Interviewer: What does the binder cover on this target?

Designer: A mixed surface, built from strands, helices and the loops between them. Greasy side chains, including exposed phenylalanines, lie close to acidic, polar and positively charged ones. The target is a polymerase nucleotidyl transferase domain-containing protein from an unclassified Elusimicrobiota bacterium, and the binder is a nanobody. Every structure and every outcome we discuss is computed by a structure prediction model; no experiment has tested any of it.

Interviewer: Here are the two starting sequences.
Target: MSKKINRKIKQYLKEINSLLPIKYAYVFGSYMNKHYDPLASDIDIAIFSNTINIKNRHDYTKMCIKSIFKYHLDIQPLLFNTRDLVATGNTFIEQEIKTRGHKIWG
Starting binder: EVQLQASGGGLVQAGGSLRLSCAASRSISSLFMMGWYRQAPGKQRELVASIFSTGHKYYPDSVKGRFAISRDNAENTVYLQMNSLKPEDTAVYYCNTMTRGLRDFWGQGTQVTVSS

Backbone model:
């Protein structure tokens, strides 16, 4: 994994945290691949916050997306409530985020 | 409370193509994610494609460039176009959704068999 790209991801998360308190964040997907190509691949980030709920997830997601442009990375944010990290039964969260992902915040 | 109906599986020779369809019982624009998983005998169920409410698409490396997920909101249907099929793609394919409340719902599987 690139130290330069990790630094940019953390700068992005620091900016988001000032607007939406982040408890944990995970990178997952293609970024975890040893053959990751930043010109061709997304950076998938799961953000867990106590603030997120079903009613406000959409608006906060739009905010997270608007903040991406200055980092020159193809960041794809997914937002969850912190409770969802420990909830059982959601296959995507368990497999792609918790098992295959890497915690980079919290 | 989301019912999913998958179809389009079958037998195909290596190098061939198949298109799977998954019809949902309610508006797919109201769902957080729709996706496809597969399970071969003796293996764990694995994700092969997902599409989120934002339109973002996600693929594992094993199928990236060969499989394409798309949606038709008017038909409440998600498609999986599978190209350049290999014998190792042989599996039961399951359509899945994650609701905005993050509950999983699953369709019945459709068999895909790729002969060499």
């Amino acid at each position: 994994m690139s130290k330069k790209i990790n630094r940019k991801i953390k700068q992005y998360l620091k900016e988001i945290n000032s607007l939406l308190p982040i408890k944990y964040a995970y990178v997952f997907g293609s970024y975890m691949n040893k053959h990751y190509d930043p010109l061709a691949s997304d950076i998938d980030i799961a953000i867990f916050s106590n603030t997120i709920n079903i009613k406000n997830r959409h608006d906060y997601t739009k905010m997270c997306i608007k903040s991406i442009f200055k980092y020159h990375l193809d960041i794809q944010p997914l937002l969850f409530n912190t409770r969802d990290l420990v909830a059982t039964g959601n296959t995507f969260i368990e497999q792609e985020i918790k098992t295959r992902g890497h915690k980079i915040w919290g | 409370e989301v019912q999913l109906q998958a179809s389009g599986g079958g037998l195909v020779q290596a190098g061939g193509s198949l298109r799977l369809s998954c019809a949902a019982s309610r508006s797919i624009s109201s769902l957080f994610m729709m996706g496809w998983y597969r399970q071969a005998p003796g293996k764990q169920r694995e994700l092969v494609a997902s599409i989120f409410s934002t339109g973002h698409k996600y693929y594992p490396d094993s199928v990236k460039g060969r499989f394409a997920i798309s949606r038709d909101n008017a038909e409440n249907t998600v498609y999986l176009q599978m190209n350049s099929l290999k014998p190792e793609d042989t599996a039961v394919y399951y359509c899945n959704t994650m609701t905005r409340g993050l509950r999983d719902f699953w369709g019945q599987g459709t068999q895909v068999t790729v002969s060499s």

Interviewer: How are residues numbered?

Designer: Sequentially along each chain as shown, not by an antibody scheme. The starting binder is the first current lead, and each design is compared with whichever lead stands at the time.

Interviewer: Begin with S50R. Does it weaken or strengthen binding to the target?

Designer: S50 opens CDR2 and makes just a slight contact with the target's F92. The substitution weakens predicted binding by a large margin, so the current lead stays. The model finds no bound arrangement it trusts, which leaves no new contacts to read. A likely reason is size and charge: arginine is far bulkier than serine, and F92 offers its charge no partner.

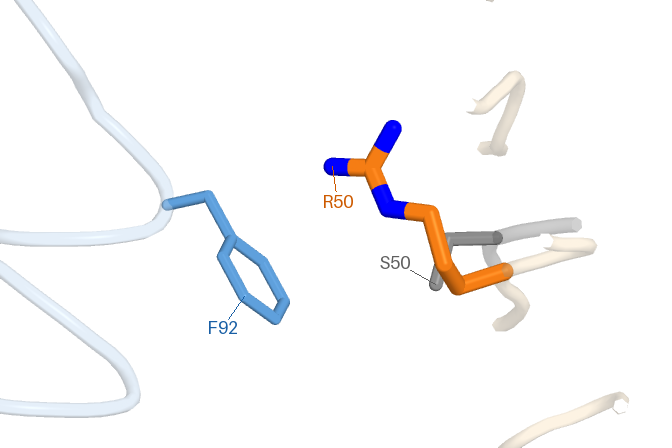
Binder S50R beside the target's F92, with the old side chain in gray, the new one in orange and the target in blue. In every panel, a dashed line is a polar contact in that particular model; only those that persist from model to model count as bonds in the text.

Interviewer: Next, four together: F32V, K57R, R100W and D104Y. Should they go into the affinity-maturation round?

Designer: In the current lead, F32 in CDR1 packs against the target's R57 and F80. Binder K57, in CDR2, grazes D42. In CDR3, R100 packs on I54 and its backbone hydrogen-bonds to target R57, while D104 packs on N90 and hydrogen-bonds to T91, both side chain and backbone. The answer is no: predicted binding is far worse, and the lead is unchanged. No dependable pose emerges. Swapping D104 for tyrosine removes an acid that T91 was using, and F32V removes an aromatic ring, but the design can't say which substitution does the harm.

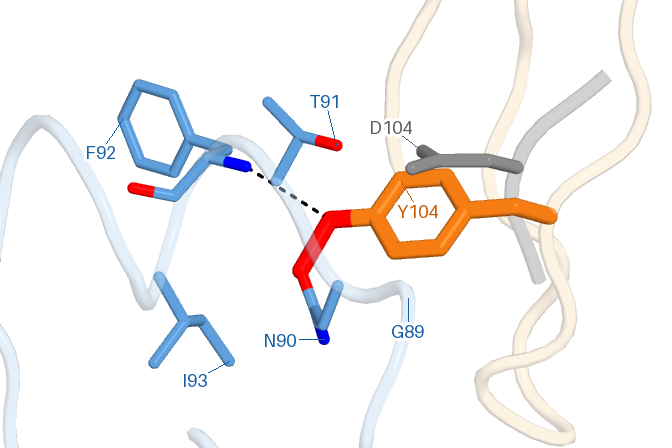
Binder D104Y near the target's G89, N90, T91, F92 and I93.

Interviewer: Suppose L102G were introduced into the binder. What would happen to its binding?

Designer: L102 is in CDR3. Its side chain packs on the target's F80 and D84, and its backbone hydrogen-bonds to N90. Binding would probably weaken greatly, according to the prediction, so the lead holds. The modelled complex is too uncertain to give contacts. Since this is a single substitution, the loss belongs to it: glycine has no side chain to cover F80, which probably matters here.

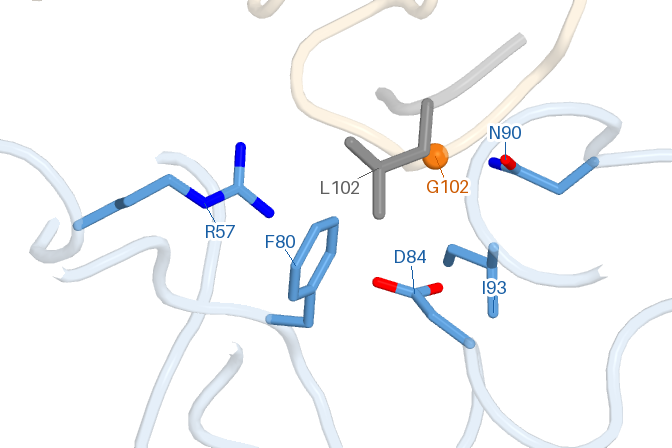
Binder L102G near the target's R57, F80, D84, N90 and I93.

Interviewer: Now S50K, T54N, Y58V and R100H. Do they improve binding, or are they a liability?

Designer: S50 still just brushes F92, and T54, also in CDR2, has no lasting target contact. Y58 is the busy one in that loop: it packs on F28, G29, D44 and F92, and both packs on and hydrogen-bonds to E96. R100 holds I54 and target R57 as before. Together they are a liability, with predicted binding much worse, and the lead remains. Again the model can't place the binder with confidence. Valine lacks tyrosine's ring and hydroxyl, so Y58V may contribute, but four substitutions are tangled together.

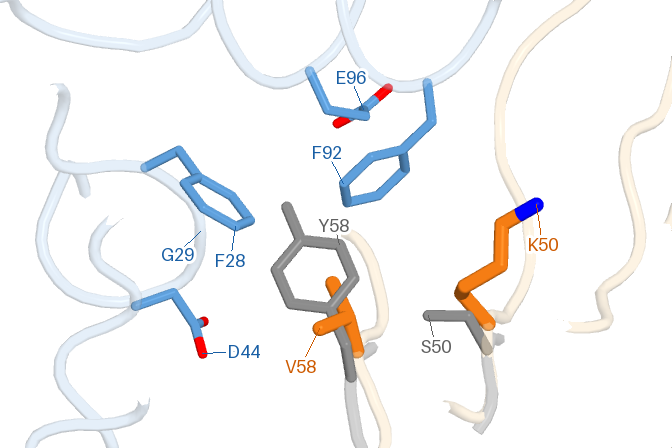
Binder Y58V and S50K near the target's F28, G29, D44, F92 and E96.

Interviewer: F52L with K57R: does the pair weaken or strengthen binding?

Designer: F52 sits in CDR2 and packs on the target's L78 and F92; binder K57 lightly touches D42. The pair weakens predicted binding severely, and the lead is kept. L52 still packs on L78 but no longer on F92, while binder R57 touches D42 as lightly as lysine did. Elsewhere, F32 loses target R57, Y58 loses F28 and D44, and H56 gains a hydrogen bond to D42. Leucine is smaller than phenylalanine and has no ring, so poorer cover of F92 is a reasonable suspect, though the pair isn't separated.

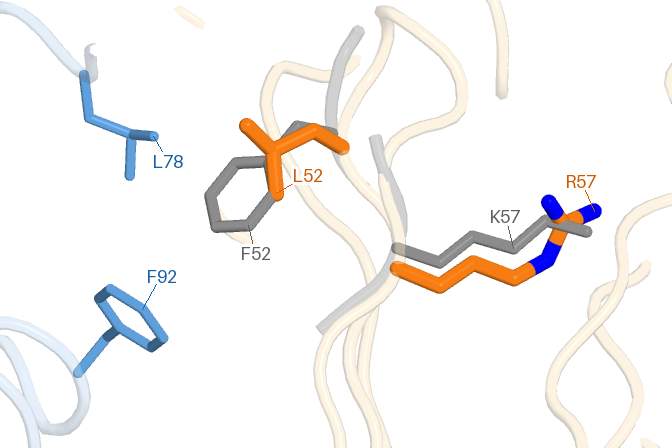
Binder F52L and K57R, with the target's L78 and F92 drawn.

Interviewer: Should Y58F and D104N go into the affinity-maturation round?

Designer: Y58 has the broad contacts I described, including its hydrogen bond to E96, and D104 has its hydrogen bonds to T91. They're optional: predicted binding is about the same, and the lead isn't replaced. F58 keeps all of the packing but loses the hydrogen bond. N104 makes only slight contact with G89 and N90. Perhaps the ring at 58 matters more than its hydroxyl, but the contacts don't explain why losing the T91 bonds costs so little here.

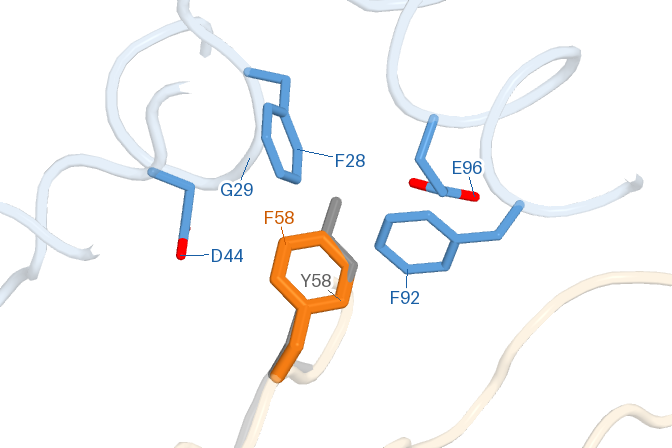
Binder Y58F near the target's F28, G29, D44, F92 and E96.

Interviewer: Suppose D104E were introduced instead. What would happen?

Designer: D104 starts from the same place, packing on N90 and hydrogen-bonding to T91's side chain and backbone. Binding would likely improve, by a clear step in the prediction, so D104E is carried forward as the current lead. E104 keeps all those contacts and also packs on T91. Glutamate has the same charge on a longer side chain, which probably lets it cover more of T91 without giving up the hydrogen bonds.

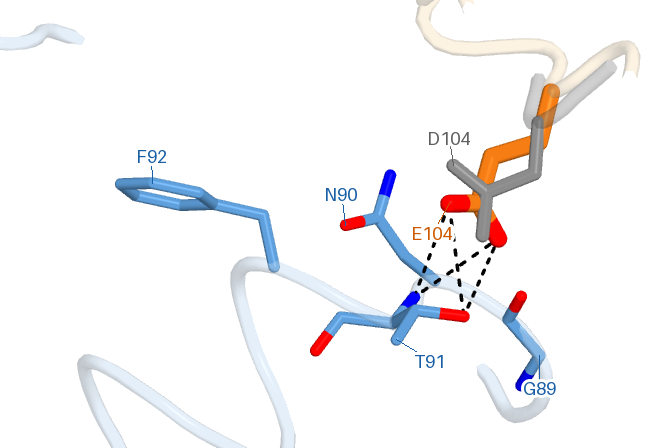
Binder D104E near the target's G89, N90, T91 and F92.

Interviewer: M33W and R100L, then. An improvement, or a liability?

Designer: M33, in CDR1, packs on F92, and R100 has its packing on I54 and backbone bond to target R57. The pair is a liability, with a large predicted loss, and the D104E design stays in front. Oddly, both new residues keep the old contacts. The changes are elsewhere: R45's backbone loses its hydrogen bond to Q95, Y58 loses F28 and D44, and H56 gains a hydrogen bond to D42. Tryptophan's bulk may be unsettling its neighbours, but that's a guess, since the pair was never split.

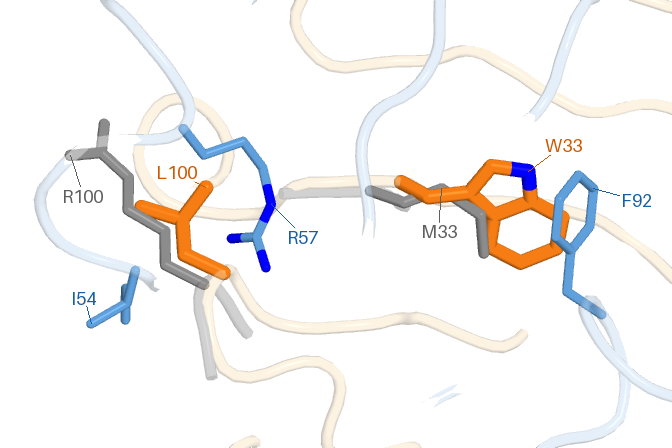
Binder R100L and M33W, with the target's I54, R57 and F92 drawn.

Interviewer: Two more in CDR3: M98N and L102M. Do they weaken or strengthen binding?

Designer: In this lead, M98 packs on F92. L102 packs on target R57, F80 and D84, with its backbone bonded to N90. The pair strengthens predicted binding clearly and becomes the current lead. N98 now hydrogen-bonds to N90, and M102 packs on F80, D84 and I93, though its backbone bond to N90 goes. F32 gains L78, while H56 loses its packing on D42 and E104 its packing on N90. A polar residue facing polar N90, and a flexible greasy one among greasy neighbours, both make sense, but the gain belongs to the pair.

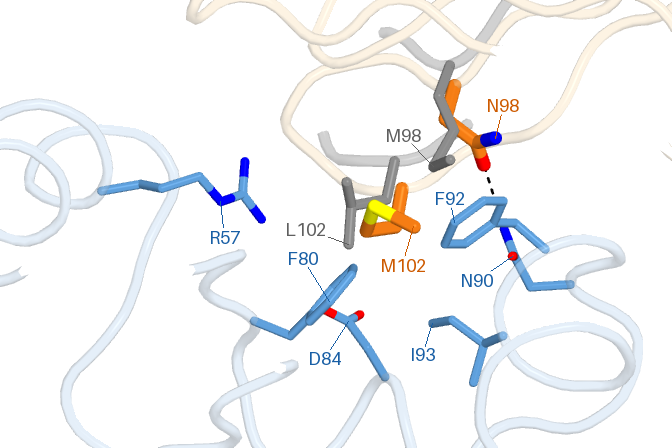
Binder L102M and M98N near the target's R57, F80, D84, N90, F92 and I93.

Interviewer: Should K57T, Y58R, R100Q and G101S go into the affinity-maturation round?

Designer: Binder K57 grazes D42, Y58 has its wide footprint, R100 holds I54 and target R57, and G101 in CDR3 touches I54 faintly. Optional: predicted binding looks unaffected, and the lead doesn't change. R58 gives up F92 and G29 but forms salt bridges with D44 and E96. Q100 keeps R100's contacts and adds a side-chain hydrogen bond to target R57. T57 still grazes D42, and S101 lightly touches D84 as well as I54. Arginine's attraction to the two acids may offset the lost aromatic packing.

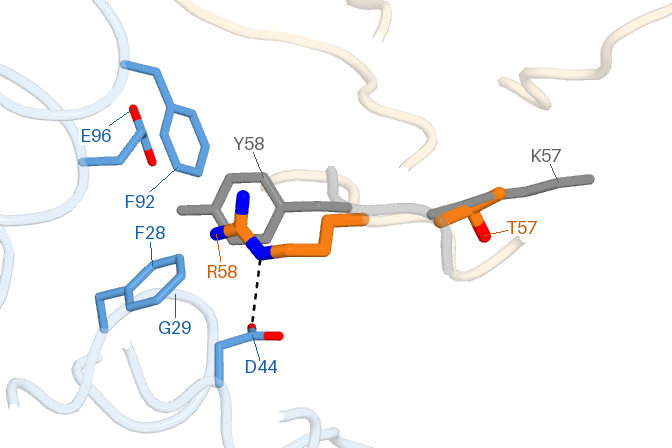
Binder Y58R and K57T near the target's F28, G29, D44, F92 and E96.

Interviewer: Suppose F32D were introduced into the binder. What would happen?

Designer: F32 now packs on target R57, L78 and F80. Binding would probably weaken a great deal, on the model's account, and the lead stands. D32 does form a salt bridge with target R57, but its packing on L78 and F80 is gone. M102 also loses F80 and D84, and R100's backbone lets go of target R57. New contacts appear from M33, Y37 and S50, without rescuing the design. The likely lesson is that one charge pair doesn't repay the greasy surface an aromatic ring was covering.

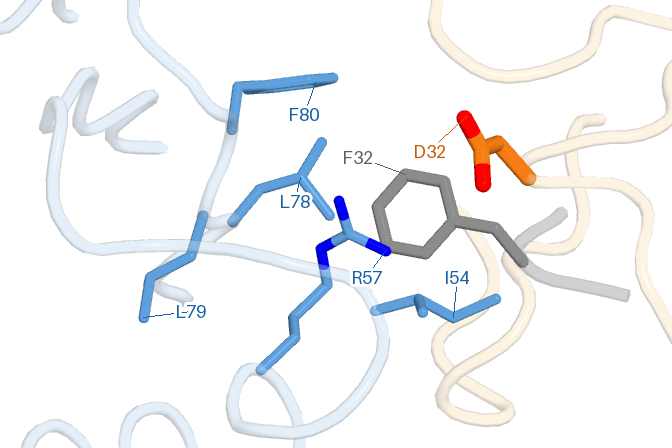
Binder F32D near the target's I54, R57, L78, L79 and F80.

Interviewer: F32L with E104N: an improvement, or a liability?

Designer: F32 has the same three partners, and E104 packs on T91 and hydrogen-bonds to its side chain and backbone. It's a liability, again with a large predicted loss, so nothing is carried forward. L32 makes only a glancing contact with target R57. N104 leaves T91 and hydrogen-bonds to the backbone of G89 instead. N98 loses its bond to N90 and W106 its packing on T91, while Y37 gains a bond to F92's backbone. Leucine's lack of a ring may be part of it, but asparagine's share is unknown.

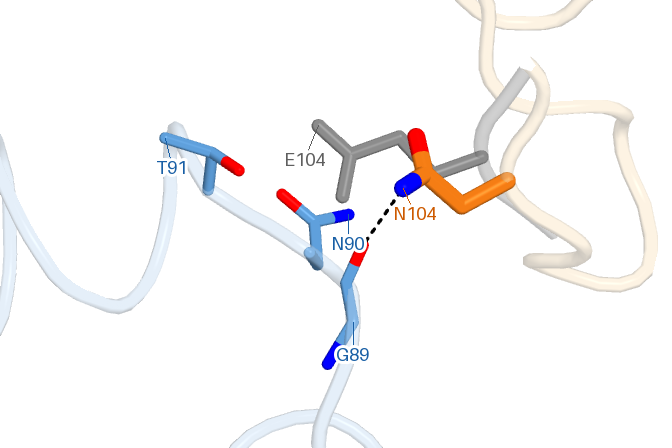
Binder E104N near the target's G89, N90 and T91.

Interviewer: F32V, F52I, H56S and K57Y: do they weaken or strengthen binding?

Designer: F32 keeps its three partners, F52 packs on L78 and F92, H56 in CDR2 hydrogen-bonds to D44 and packs on Q76, and binder K57 brushes D42. Together they weaken predicted binding drastically, and the lead survives. The model offers no reliable interface to inspect. Two aromatic rings are replaced by smaller aliphatic side chains, a plausible cause, but no single substitution can be blamed.

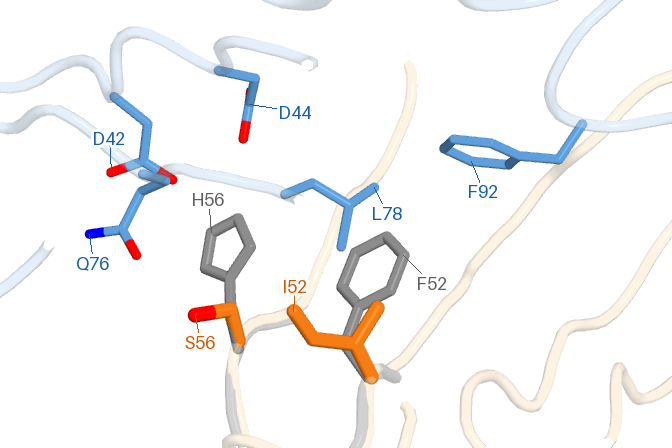
Binder H56S and F52I laid onto the earlier design's pose, with the target's D42, D44, Q76, L78 and F92.

Interviewer: Should F32Y, Y58N, N98Y and E104Y go into the affinity-maturation round?

Designer: F32 and Y58 have their established packing, N98 hydrogen-bonds to N90, and E104 holds T91. No: they seem to undermine binding badly in the prediction, and the lead is retained. The placement is too doubtful for contacts to be read. E104Y removes the acid that engages T91, and Y58N removes a ring, so either could hurt. The design doesn't tell us whether tyrosine alone would suit position 32.

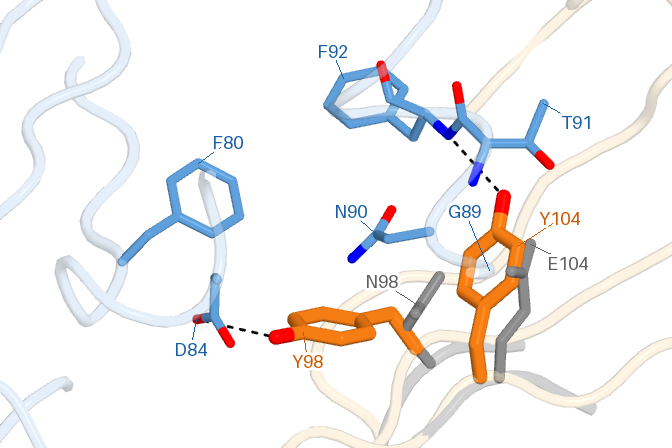
Binder E104Y and N98Y near the target's F80, D84, G89, N90, T91 and F92.

Interviewer: Suppose M33I, S53D, H56Y and G101S were introduced together. What would happen to binding?

Designer: M33 packs on F92, S53 in CDR2 has no stable target contact, H56 bonds to D44 and packs on Q76, and G101 faintly touches I54. Binding would likely improve, a plain predicted gain, and all four substitutions join the current lead. Y56 hydrogen-bonds to both D42 and D44 and packs on D42 and Q76. I33 no longer holds F92, D53 still finds no steady partner, S101 adds a light touch on D84, and F32 loses L78. Tyrosine, with both a ring and a hydroxyl, suits this polar, acidic patch, so H56Y is the likeliest contributor, though it isn't isolated.

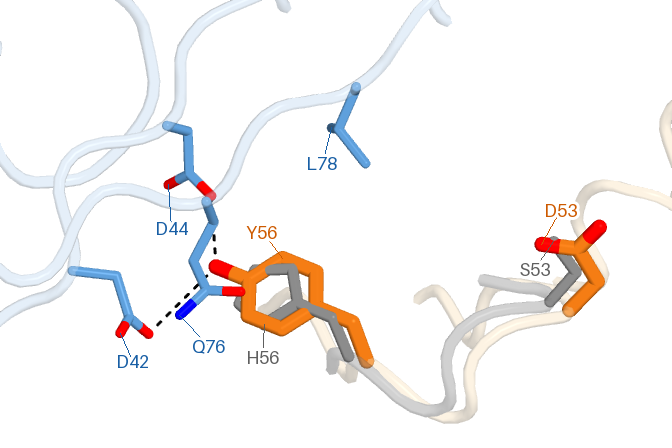
Binder H56Y and S53D near the target's D42, D44, Q76 and L78.

Interviewer: I33L, T54S, N98K and R100E: an improvement, or a liability?

Designer: I33 and T54 have no steady target contact in this lead. N98 bonds to N90, and R100 packs on I54 with its backbone bonded to target R57. They're a liability, much worse by prediction, and the lead is untouched. L33 does pack on F92, and S54 stays without a partner. K98 packs on N90 but loses the hydrogen bond, and E100 keeps I54 while its backbone bond to target R57 disappears. M102 loses I93, and E104 its packing on T91. Those losses fit a looser CDR3, but they don't identify the culprit.

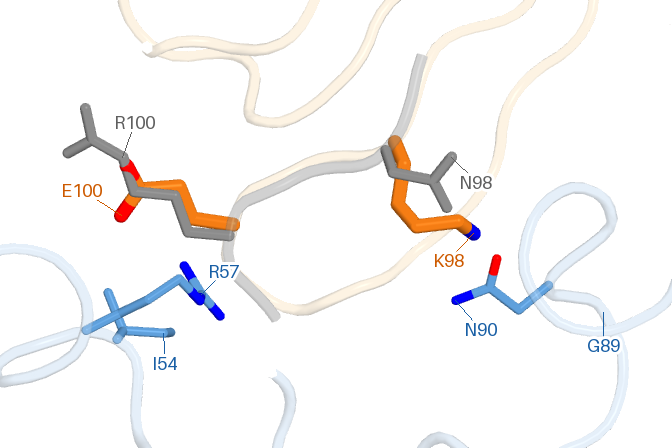
Binder R100E and N98K near the target's I54, R57, G89 and N90.

Interviewer: And F32I: does it weaken or strengthen binding?

Designer: F32 packs on target R57 and F80 in this lead. The substitution weakens predicted binding heavily, so the lead is kept. I32 makes only slight contact with I54 and target R57. The backbone bonds from R45 to Q95 and from R100 to target R57 vanish, even as D53 forms a salt bridge with target R57, D61 bonds to S30 and S50 packs on F92. Isoleucine is greasy but has no ring, so greasiness alone doesn't seem to be enough here.

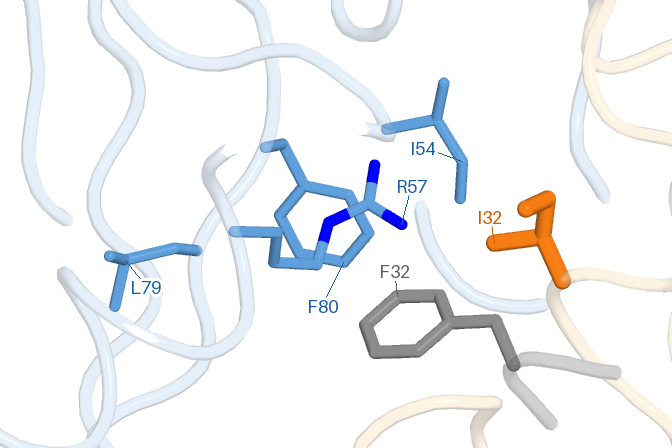
Binder F32I near the target's I54, R57, L79 and F80.

Interviewer: So which design finishes best?

Designer: The one carrying D104E, M98N, L102M, M33I, S53D, H56Y and G101S. It is predicted to be far better than the starting binder, with a confidently modelled interface.
Final binder: EVQLQASGGGLVQAGGSLRLSCAASRSISSLFIMGWYRQAPGKQRELVASIFDTGYKYYPDSVKGRFAISRDNAENTVYLQMNSLKPEDTAVYYCNTNTRSMREFWGQGTQVTVSS

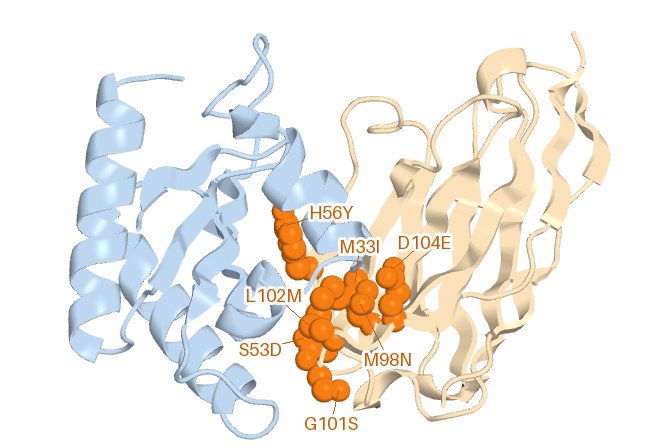
The whole final complex, with the target in pale blue, the binder in pale orange and the side chains that differ from the start as orange spheres.

Interviewer: What does this target want from a binder?

Designer: The predictions favor an aromatic anchor at binder position 32, against target R57 and F80. Phenylalanine is the best residue seen there; aspartate and isoleucine each fail alone, and tyrosine is untested by itself. Position 102 needs a greasy side chain for F80 and D84: glycine fails alone, while methionine arrives in a winning pair. At 104, glutamate beats aspartate in a clean comparison, by reaching T91. Asparagine gives mixed results in combinations.

Other lessons are softer. Phenylalanine at 52 covers L78 and F92, and both designs that replace it do badly, though never alone. Position 58 accepts tyrosine, phenylalanine or arginine in the designs that hold steady, so a ring or a positive charge near D44 and E96 seems workable. Tyrosine at 56, facing D42 and D44, and asparagine at 98, facing N90, both come with winning combinations.

As for what to avoid, keep position 50 small, since arginine alone is predicted to be very harmful there. Be wary of trading position 32's ring for a charge or a smaller greasy group. And don't judge by one new contact: several poor designs gain a salt bridge or hydrogen bond while losing packing elsewhere.